The target is an Immunity protein 30 domain-containing protein from Burkholderiaceae, possibly a single domain of it. Its binding site spans strands, loops and helices, mixing aromatic and charged side chains.

Target sequence: MKINSAMKLQLKEAKFDQILEPSLKAIADAGFEERDDCHLLRALLALAKDARKATFCDCAAYECFVNSVHVEDYENKMPLMQAIRFVMRILTDWNTSTPQQILIAIISADELSVVVKFHVKRQTEQWLSENIEAYDDPVMSIESTEDIPTVLAASLT

Starting minibinder, 63 residues: MSRKLRKIAKDVIRDLKLTKNKEQIKALYEAYLNGFYGDLSDFPEEEVEEAKKIIEEKFKEVV

Backbone model:
């Protein structure tokens, strides 16, 4: 897991107490579709218009464009906690359906929004900068091979 | 500027800030211009020009 100091501060006051919002659950339940060797959330692909892999140079960029959720549109009171629960659901489902590939989730926040993105881990493709501390805004990334409750607890101590 | 157009501009700017790959940065800017973040013809021309200025300034900073 990668996490900057700004995100650690946001998460220290977090309480993991509630169920995943039904609309976010519906996005997760629709699952992924493969297009041009890229993995795209079916519920979000319909909103991507005519965007293709070639529009964005590689799969990681195409995936991060399509697989992008504004969590505050579904839960505006505690969007960061819903974002983490949504990530946990997507990565759990991914490990059941596609265990041989690693899915990366990226959570970024600002004063008005919490956005989650997903892309498959590929050695030759990167979306997020390696120097995560250089971002002014809260940012974190999680791989599908990680136990989220364990890595979160370790990072917040 | 309308709430919808402001949200489109913020999405583009967030994506431009998150990736450091110069080819990706150019592709994201072109995706905005081609309406992949939202159809710009739905908004008044003067608002679209205002949003374009803001996005262009950020694009020049990161390229």
């Amino acid at each position: 897991m990668k996490i900057n100091s700004a995100m650690k501060l946001q998460l220290k006051e977090a309480k993991f107490d509630q169920i995943l919002e039904p609309s976010l659950k519906a996005i997760a339940d629709a699952g992924f579709e493969e297009r041009d060797d890229c993995h795209l959330l079916r519920a979000l692909l319909a909103l991507a218009k005519d965007a293709r892999k070639a529009t964005f140079c590689d799969c990681a960029a195409y995936e991060c464009f399509v697989n992008s959720v504004h969590v505050e549109d579904y839960e505006n009171k505690m969007p960061l906690m819903q974002a983490i629960r949504f990530v946990m659901r997507i990565l759990t489902d991914w490990n059941t359906s596609t265990p041989q590939q690693i899915l990366i989730a990226i959570i970024s926040a600002d004063e008005l929004s919490v956005v989650v993105k997903f892309h498959v881990k590929r050695q030759t493709e990167q979306w997020l900068s390696e120097n995560i501390e250089a971002y002014d805004d809260p940012v974190m990334s999680i791989e599908s091979t990680e136990d989220i409750p364990t890595v979160l607890a370790a990072s917040l101590t | 500027m309308s709430r919808k157009l402001r949200k489109i501009a913020k999405d583009v700017i967030r994506d431009l800030k998150l990736t450091k790959n110069k080819e990706q940065i150019k592709a994201l800017y072109e995706a905005y211009l081609n309406g992949f973040y939202g159809d710009l013809s739905d908004f008044p021309e003067e608002e679209v020009e205002e949003a374009k200025k803001i996005i262009e300034e950020k694009f020049k900073e990161v390229v």

All structures and binding effects described here are computed, with no experimental measurements behind them.

At the start, the binder's first helix pairs Arg14 with target Asp110 and Asp15 with target Lys117, while its Leu18 rests against target Leu128, Tyr135 and Val139. The second helix and the following loop cover target Phe56 and Phe65. Throughout, residues numbered 38 or lower are the binder's, and higher numbers are the target's.

The first design, D11L+L18I, is a poorer predicted binder than the start. Binder Asp11 originally hydrogen-bonds to target His70, which a leucine side chain cannot do, and isoleucine at 18 branches closer to the helix backbone than leucine. Either could matter, but the model cannot place this binder reliably, so there are no new contacts to interpret.

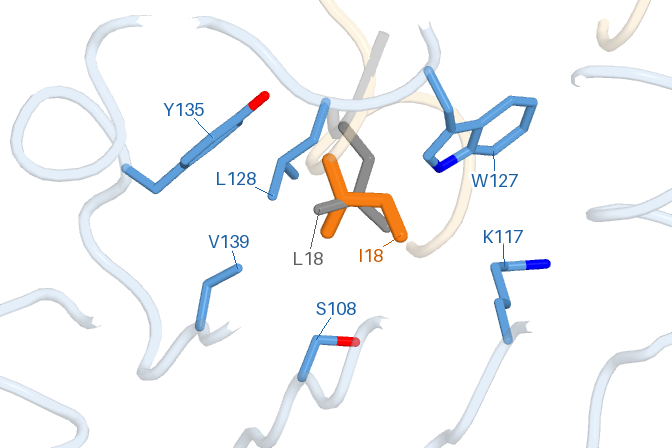
L18I near target Leu128, Tyr135 and Val139, with the old side chain gray, the new one orange and target residues blue. The close-ups each come from a single predicted structure, whose polar contacts are dashed; the text counts only contacts that most of the models share.

With D15E+F36T, the modelled interface deteriorates. Glu15 keeps the salt bridge to target Lys117 but lacks the contact Asp15 makes with Trp127. In the binder's loop, Phe36 reaches target Asp50, Ala51, Thr55 and Phe65, whereas the small, polar threonine reaches only Phe65. Lost packing at either position is a plausible cause.

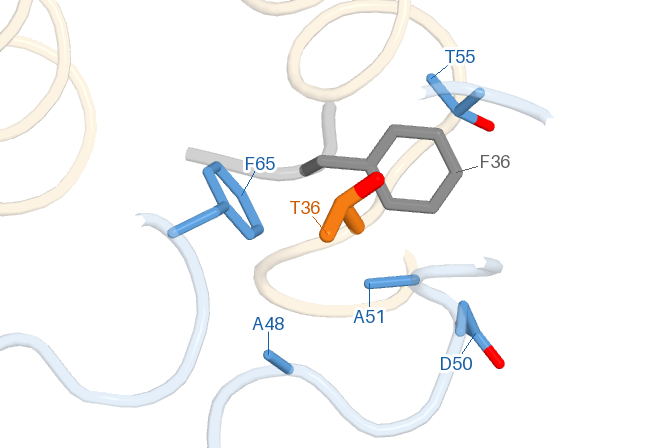
F36T beside target Asp50, Ala51, Thr55 and Phe65.

K20R+G38P is predicted to impair binding. Arg20 trades the lysine's contact with target Ser129 for hydrogen bonds to Gln126 and the Trp127 backbone. Pro38 meets target Asp50, where glycine has no lasting partner, but binder Phe36 loses Asp50 and Ala51, and Leu28 loses Phe56. The new loop contacts may not repay the disturbed packing.

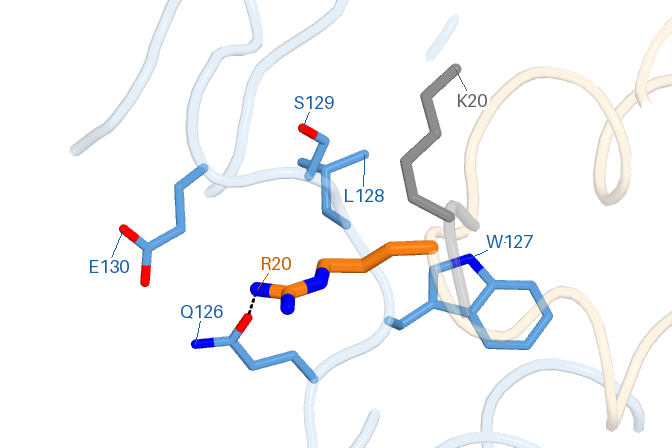
K20R near target Gln126, Trp127 and Ser129.

R14S+F36V leaves predicted binding about the same, and the start remains the current lead. Ser14 gives up the arginine's salt bridge to target Asp110 and hydrogen bond to Ser113, but binder Lys17 takes over Asp110, which may compensate. Val36, smaller than phenylalanine yet still hydrophobic, retains target Ala51 and Phe65.

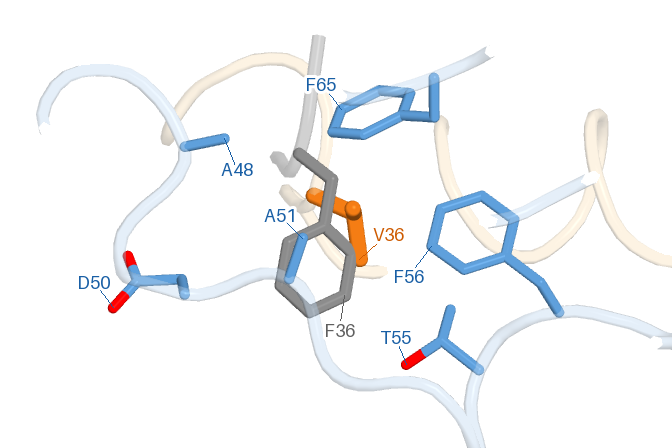
F36V with target Ala51, Thr55 and Phe65.

The design carrying L16I+Q24N is predicted to bind more tightly and becomes the current lead. Neither leucine nor isoleucine at 16 consistently touches the target. On the second helix, the shorter Asn24 keeps target Cys57 but drops the glutamine's contacts with Asp58 and Ala61. These local changes do not explain the gain, which may instead come from new salt bridges linking binder Lys7, Lys10 and Lys20 to target Glu72, Asp110 and Glu130, respectively.

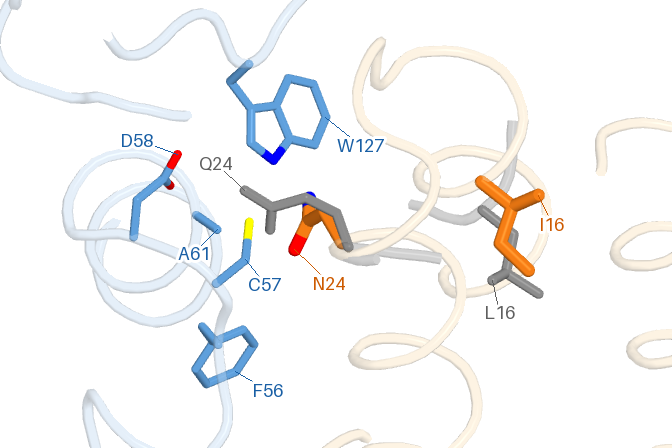
Q24N and L16I, with target Cys57, Asp58 and Ala61.

Adding Y37R+G38R to this lead gives a poorer predicted binder. Arg37 lies against target Phe65 as the tyrosine does, while Arg38 finds no steady partner. Adjacent positive charges that form no salt bridge with the target probably suit this aromatic patch poorly. Binder Lys10 also loses its pairing with target Asp110.

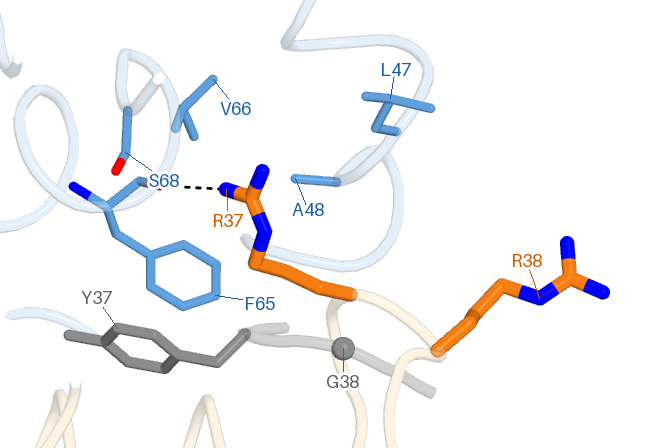
Y37R and G38R near target Phe65, with the old binder laid onto the new pose.

When D15E+F36T is tried again, now on the current lead, the modelled interface deteriorates sharply. Glu15 preserves both of the aspartate's partners, target Lys117 and Trp127, while Thr36 keeps Ala51 and Phe65 but loses Asp50 and Thr55. Valine makes those same contacts in an earlier design with no net penalty, so size alone is an unlikely explanation. Threonine's polarity or glutamate's extra length could be responsible.

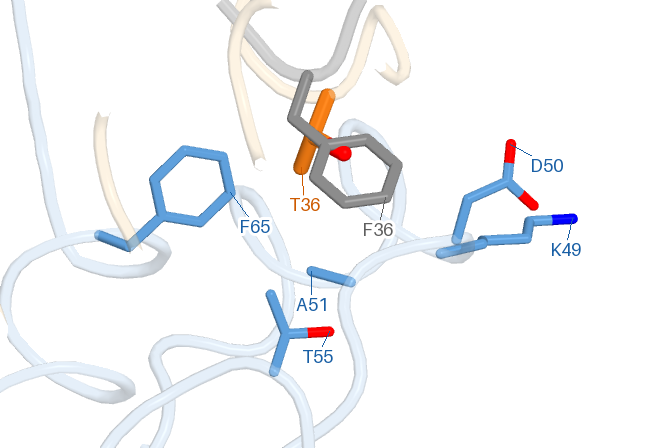
F36T among target Asp50, Ala51, Thr55 and Phe65.

L18E+A27G is predicted to improve binding, and both substitutions are carried forward. Binder Leu18 sits among target Trp127, Leu128, Tyr135 and Val139, in what looks like a hydrophobic pocket. Glu18 finds polar partners there, forming a salt bridge with Lys117 and hydrogen bonds with Ser108 and Trp127. Such partners can offset the cost of taking a charge out of water. Gly27 gives up the alanine's packing against target Phe56, while neighboring Leu28 gains Phe56 and Trp127, so either substitution may contribute.

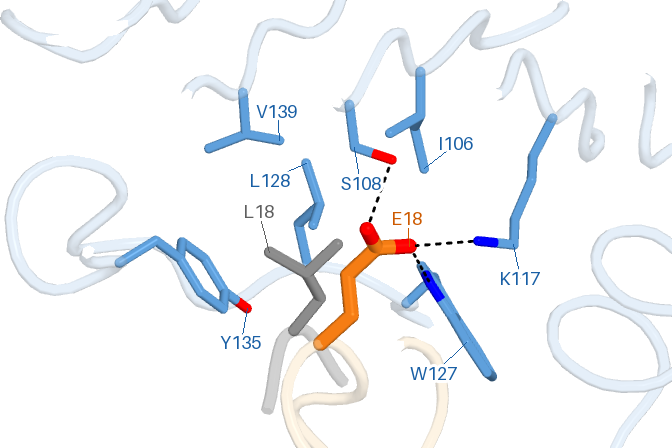
L18E surrounded by target Ser108, Lys117, Trp127, Leu128 and Tyr135.

With K7I+N21F, the modelled interface improves, making this design the current lead. Binder Asn21 only grazes target Cys57 and Asp58, whereas Phe21 lays its ring against the target loop at Gln126, Trp127 and Ser129. Ile7 abandons the lysine's contact with target His70 and its salt bridges to Glu72 and Asp73. The aromatic packing, along with new hydrogen bonds from binder Arg14 to Ser108 and Ser113, seems to outweigh that loss.

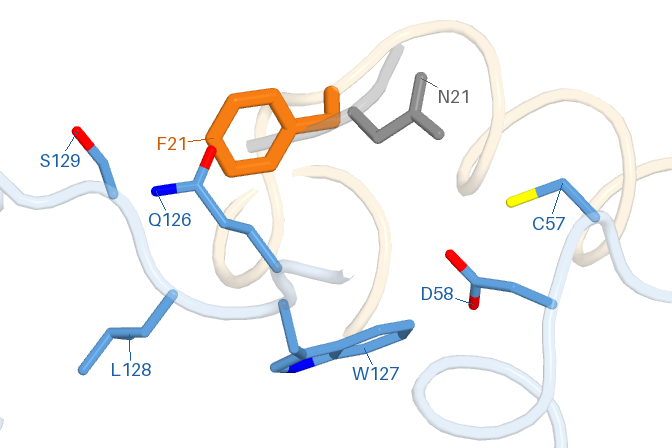
N21F beside target Gln126, Trp127 and Ser129.

The T19Y+N24W design is predicted to bind far more weakly. In the current lead, binder Thr19 and Asn24 both touch target Trp127, and they hydrogen-bond to the backbone of Trp127 and Gln126, respectively. Both bonds disappear as Tyr19 settles against Ala61 and Trp127, and Trp24 against Phe56 and Cys57. The binder also shifts on the target, suggesting that the rings do not fit the original arrangement.

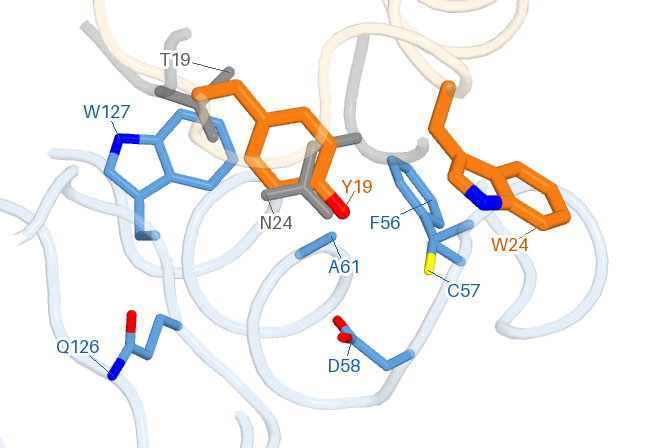
N24W and T19Y with target Phe56, Cys57, Ala61 and Trp127.

E18L+T19F makes a much poorer predicted binder. Leucine at 18 recovers its packing against target Leu128, Tyr135 and Val139, but forfeits the glutamate's polar bonds to Ser108, Lys117 and Trp127. Phe19 touches Ile106, Trp127 and Leu128 without the threonine's hydrogen bond to the target backbone. Extra hydrophobic contact appears to be a poor exchange for this polar network.

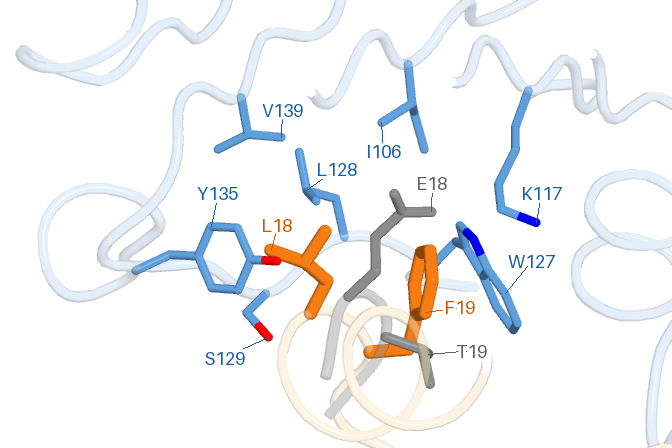
E18L and T19F near target Ile106, Lys117, Trp127 and Leu128.

D11S+A31Y is predicted to impair binding severely. Ser11 gains a hydrogen bond to target His70, which Asp11 only brushes in the current lead. On the second helix, Ala31 sits against target Phe56, while the much larger Tyr31 reaches Ala51 and Phe65 instead. Binder Phe36 loses Ala51 and Thr55, so the tyrosine may be competing with it for the same surface.

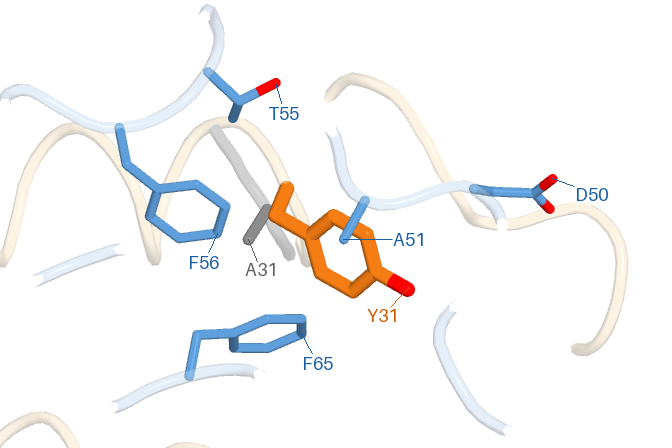
A31Y among target Ala51, Thr55, Phe56 and Phe65.

F21N+G27A restores two starting residues, and the modelled interface deteriorates greatly. Asn21 makes only glancing contact with target Asp58 and Gln126, in place of the ring's packing along the Trp127 loop. Ala27, like the glycine, scarcely meets the target, and binder Arg14 loses its hydrogen bonds to Ser108. The missing ring is the more visible explanation, although the two reversions are not tested separately.

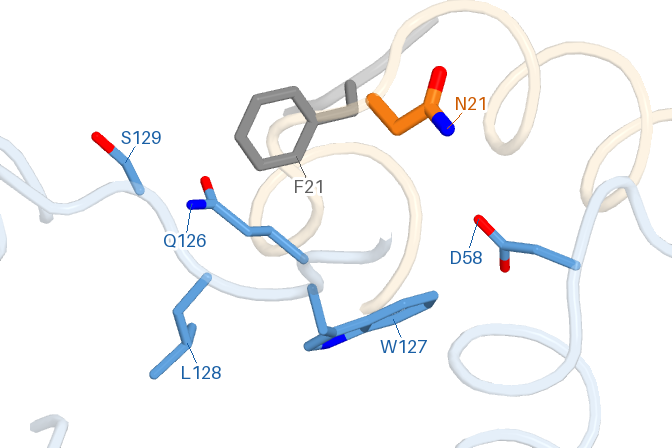
F21N near target Asp58, Gln126, Trp127 and Ser129.

With E18I+A31M, the binder is predicted to bind much more weakly. No dependable placement emerges, so only the old contacts offer clues. Isoleucine cannot reproduce the bonds from the Glu18 side chain to target Ser108, Lys117 and Trp127, and methionine may be too long for the space Ala31 occupies beside target Phe56.

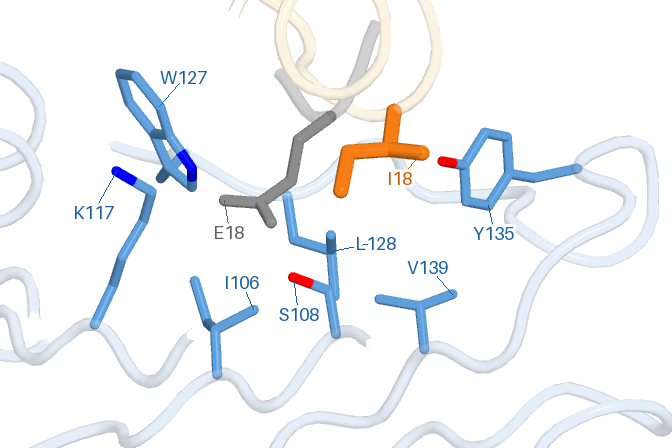
E18I with target Ser108, Lys117 and Trp127.

The T19V+Y37W design is a far poorer predicted binder. Valine resembles threonine in shape but lacks its hydroxyl, so Val19 still touches target Trp127 without hydrogen-bonding to its backbone. Trp37 fails to keep the tyrosine's contact with target Phe65, and the binder changes position. Either loss could underlie the result.

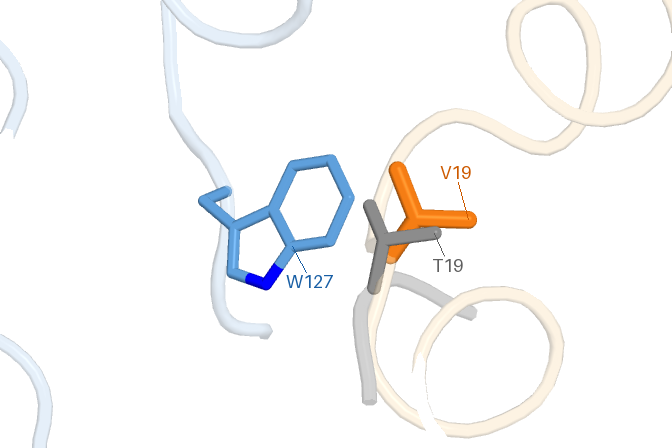
T19V against target Trp127.

K17S+E18K is predicted to impair binding greatly. Binder position 17 only skims target Tyr135, whether lysine or serine. Lys18 reverses the glutamate's charge and pairs with target Asp137, leaving behind the salt bridge to Lys117 and the hydrogen bonds to Ser108 and Trp127. The new pairing apparently cannot replace that network.

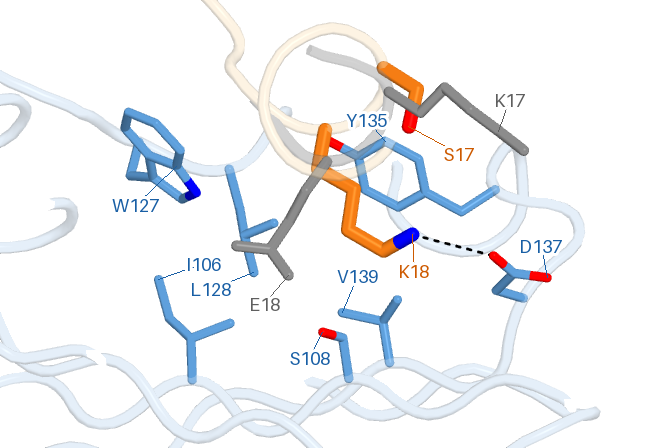
E18K and K17S near target Ser108, Trp127, Tyr135 and Asp137.

The best design overall is therefore K7I+L16I+L18E+N21F+Q24N+A27G, which is predicted to bind far more tightly than the start, with a confidently modelled interface.

Final sequence: MSRKLRIIAKDVIRDIKETKFKENIKGLYEAYLNGFYGDLSDFPEEEVEEAKKIIEEKFKEVV

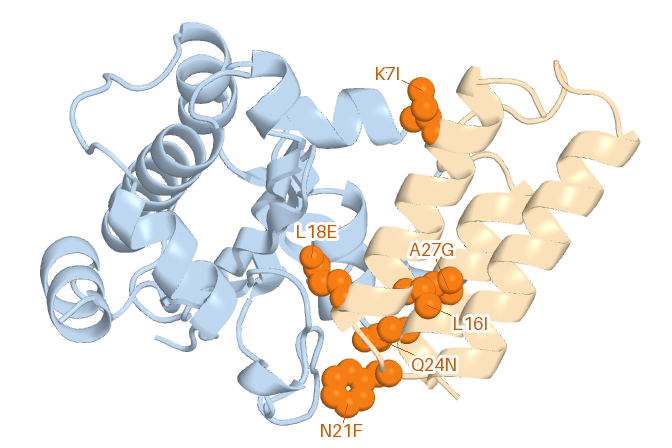
The whole final complex, with the target pale blue, the binder pale orange and side chains that differ from the start as orange spheres.

The predictions favor a binder organized around target Lys117 and Trp127, although substitutions made in pairs leave each position's preference an inference. On the binder's first helix, they favor acidic Asp15 and Glu18 to pair with Lys117, and the small, hydroxyl-bearing Thr19 to bond with the Trp127 backbone. Aromatic Phe21 and compact, polar Asn24 engage the same target loop. Binder Arg14 adds bonds to target Ser108, Asp110 and Ser113, though an early design loses it without net cost. At target Phe56 and Phe65, the models favor a small binder Ala31, a hydrophobic residue such as phenylalanine at 36, and Tyr37.

The changes to avoid, as the predictions stand, are replacing Glu18 with a hydrophobic or positive side chain, removing the hydrogen bond from Thr19 or the ring at 21, adding bulk at 19, 24 or 31, and putting threonine at 36 or arginines at 37 and 38.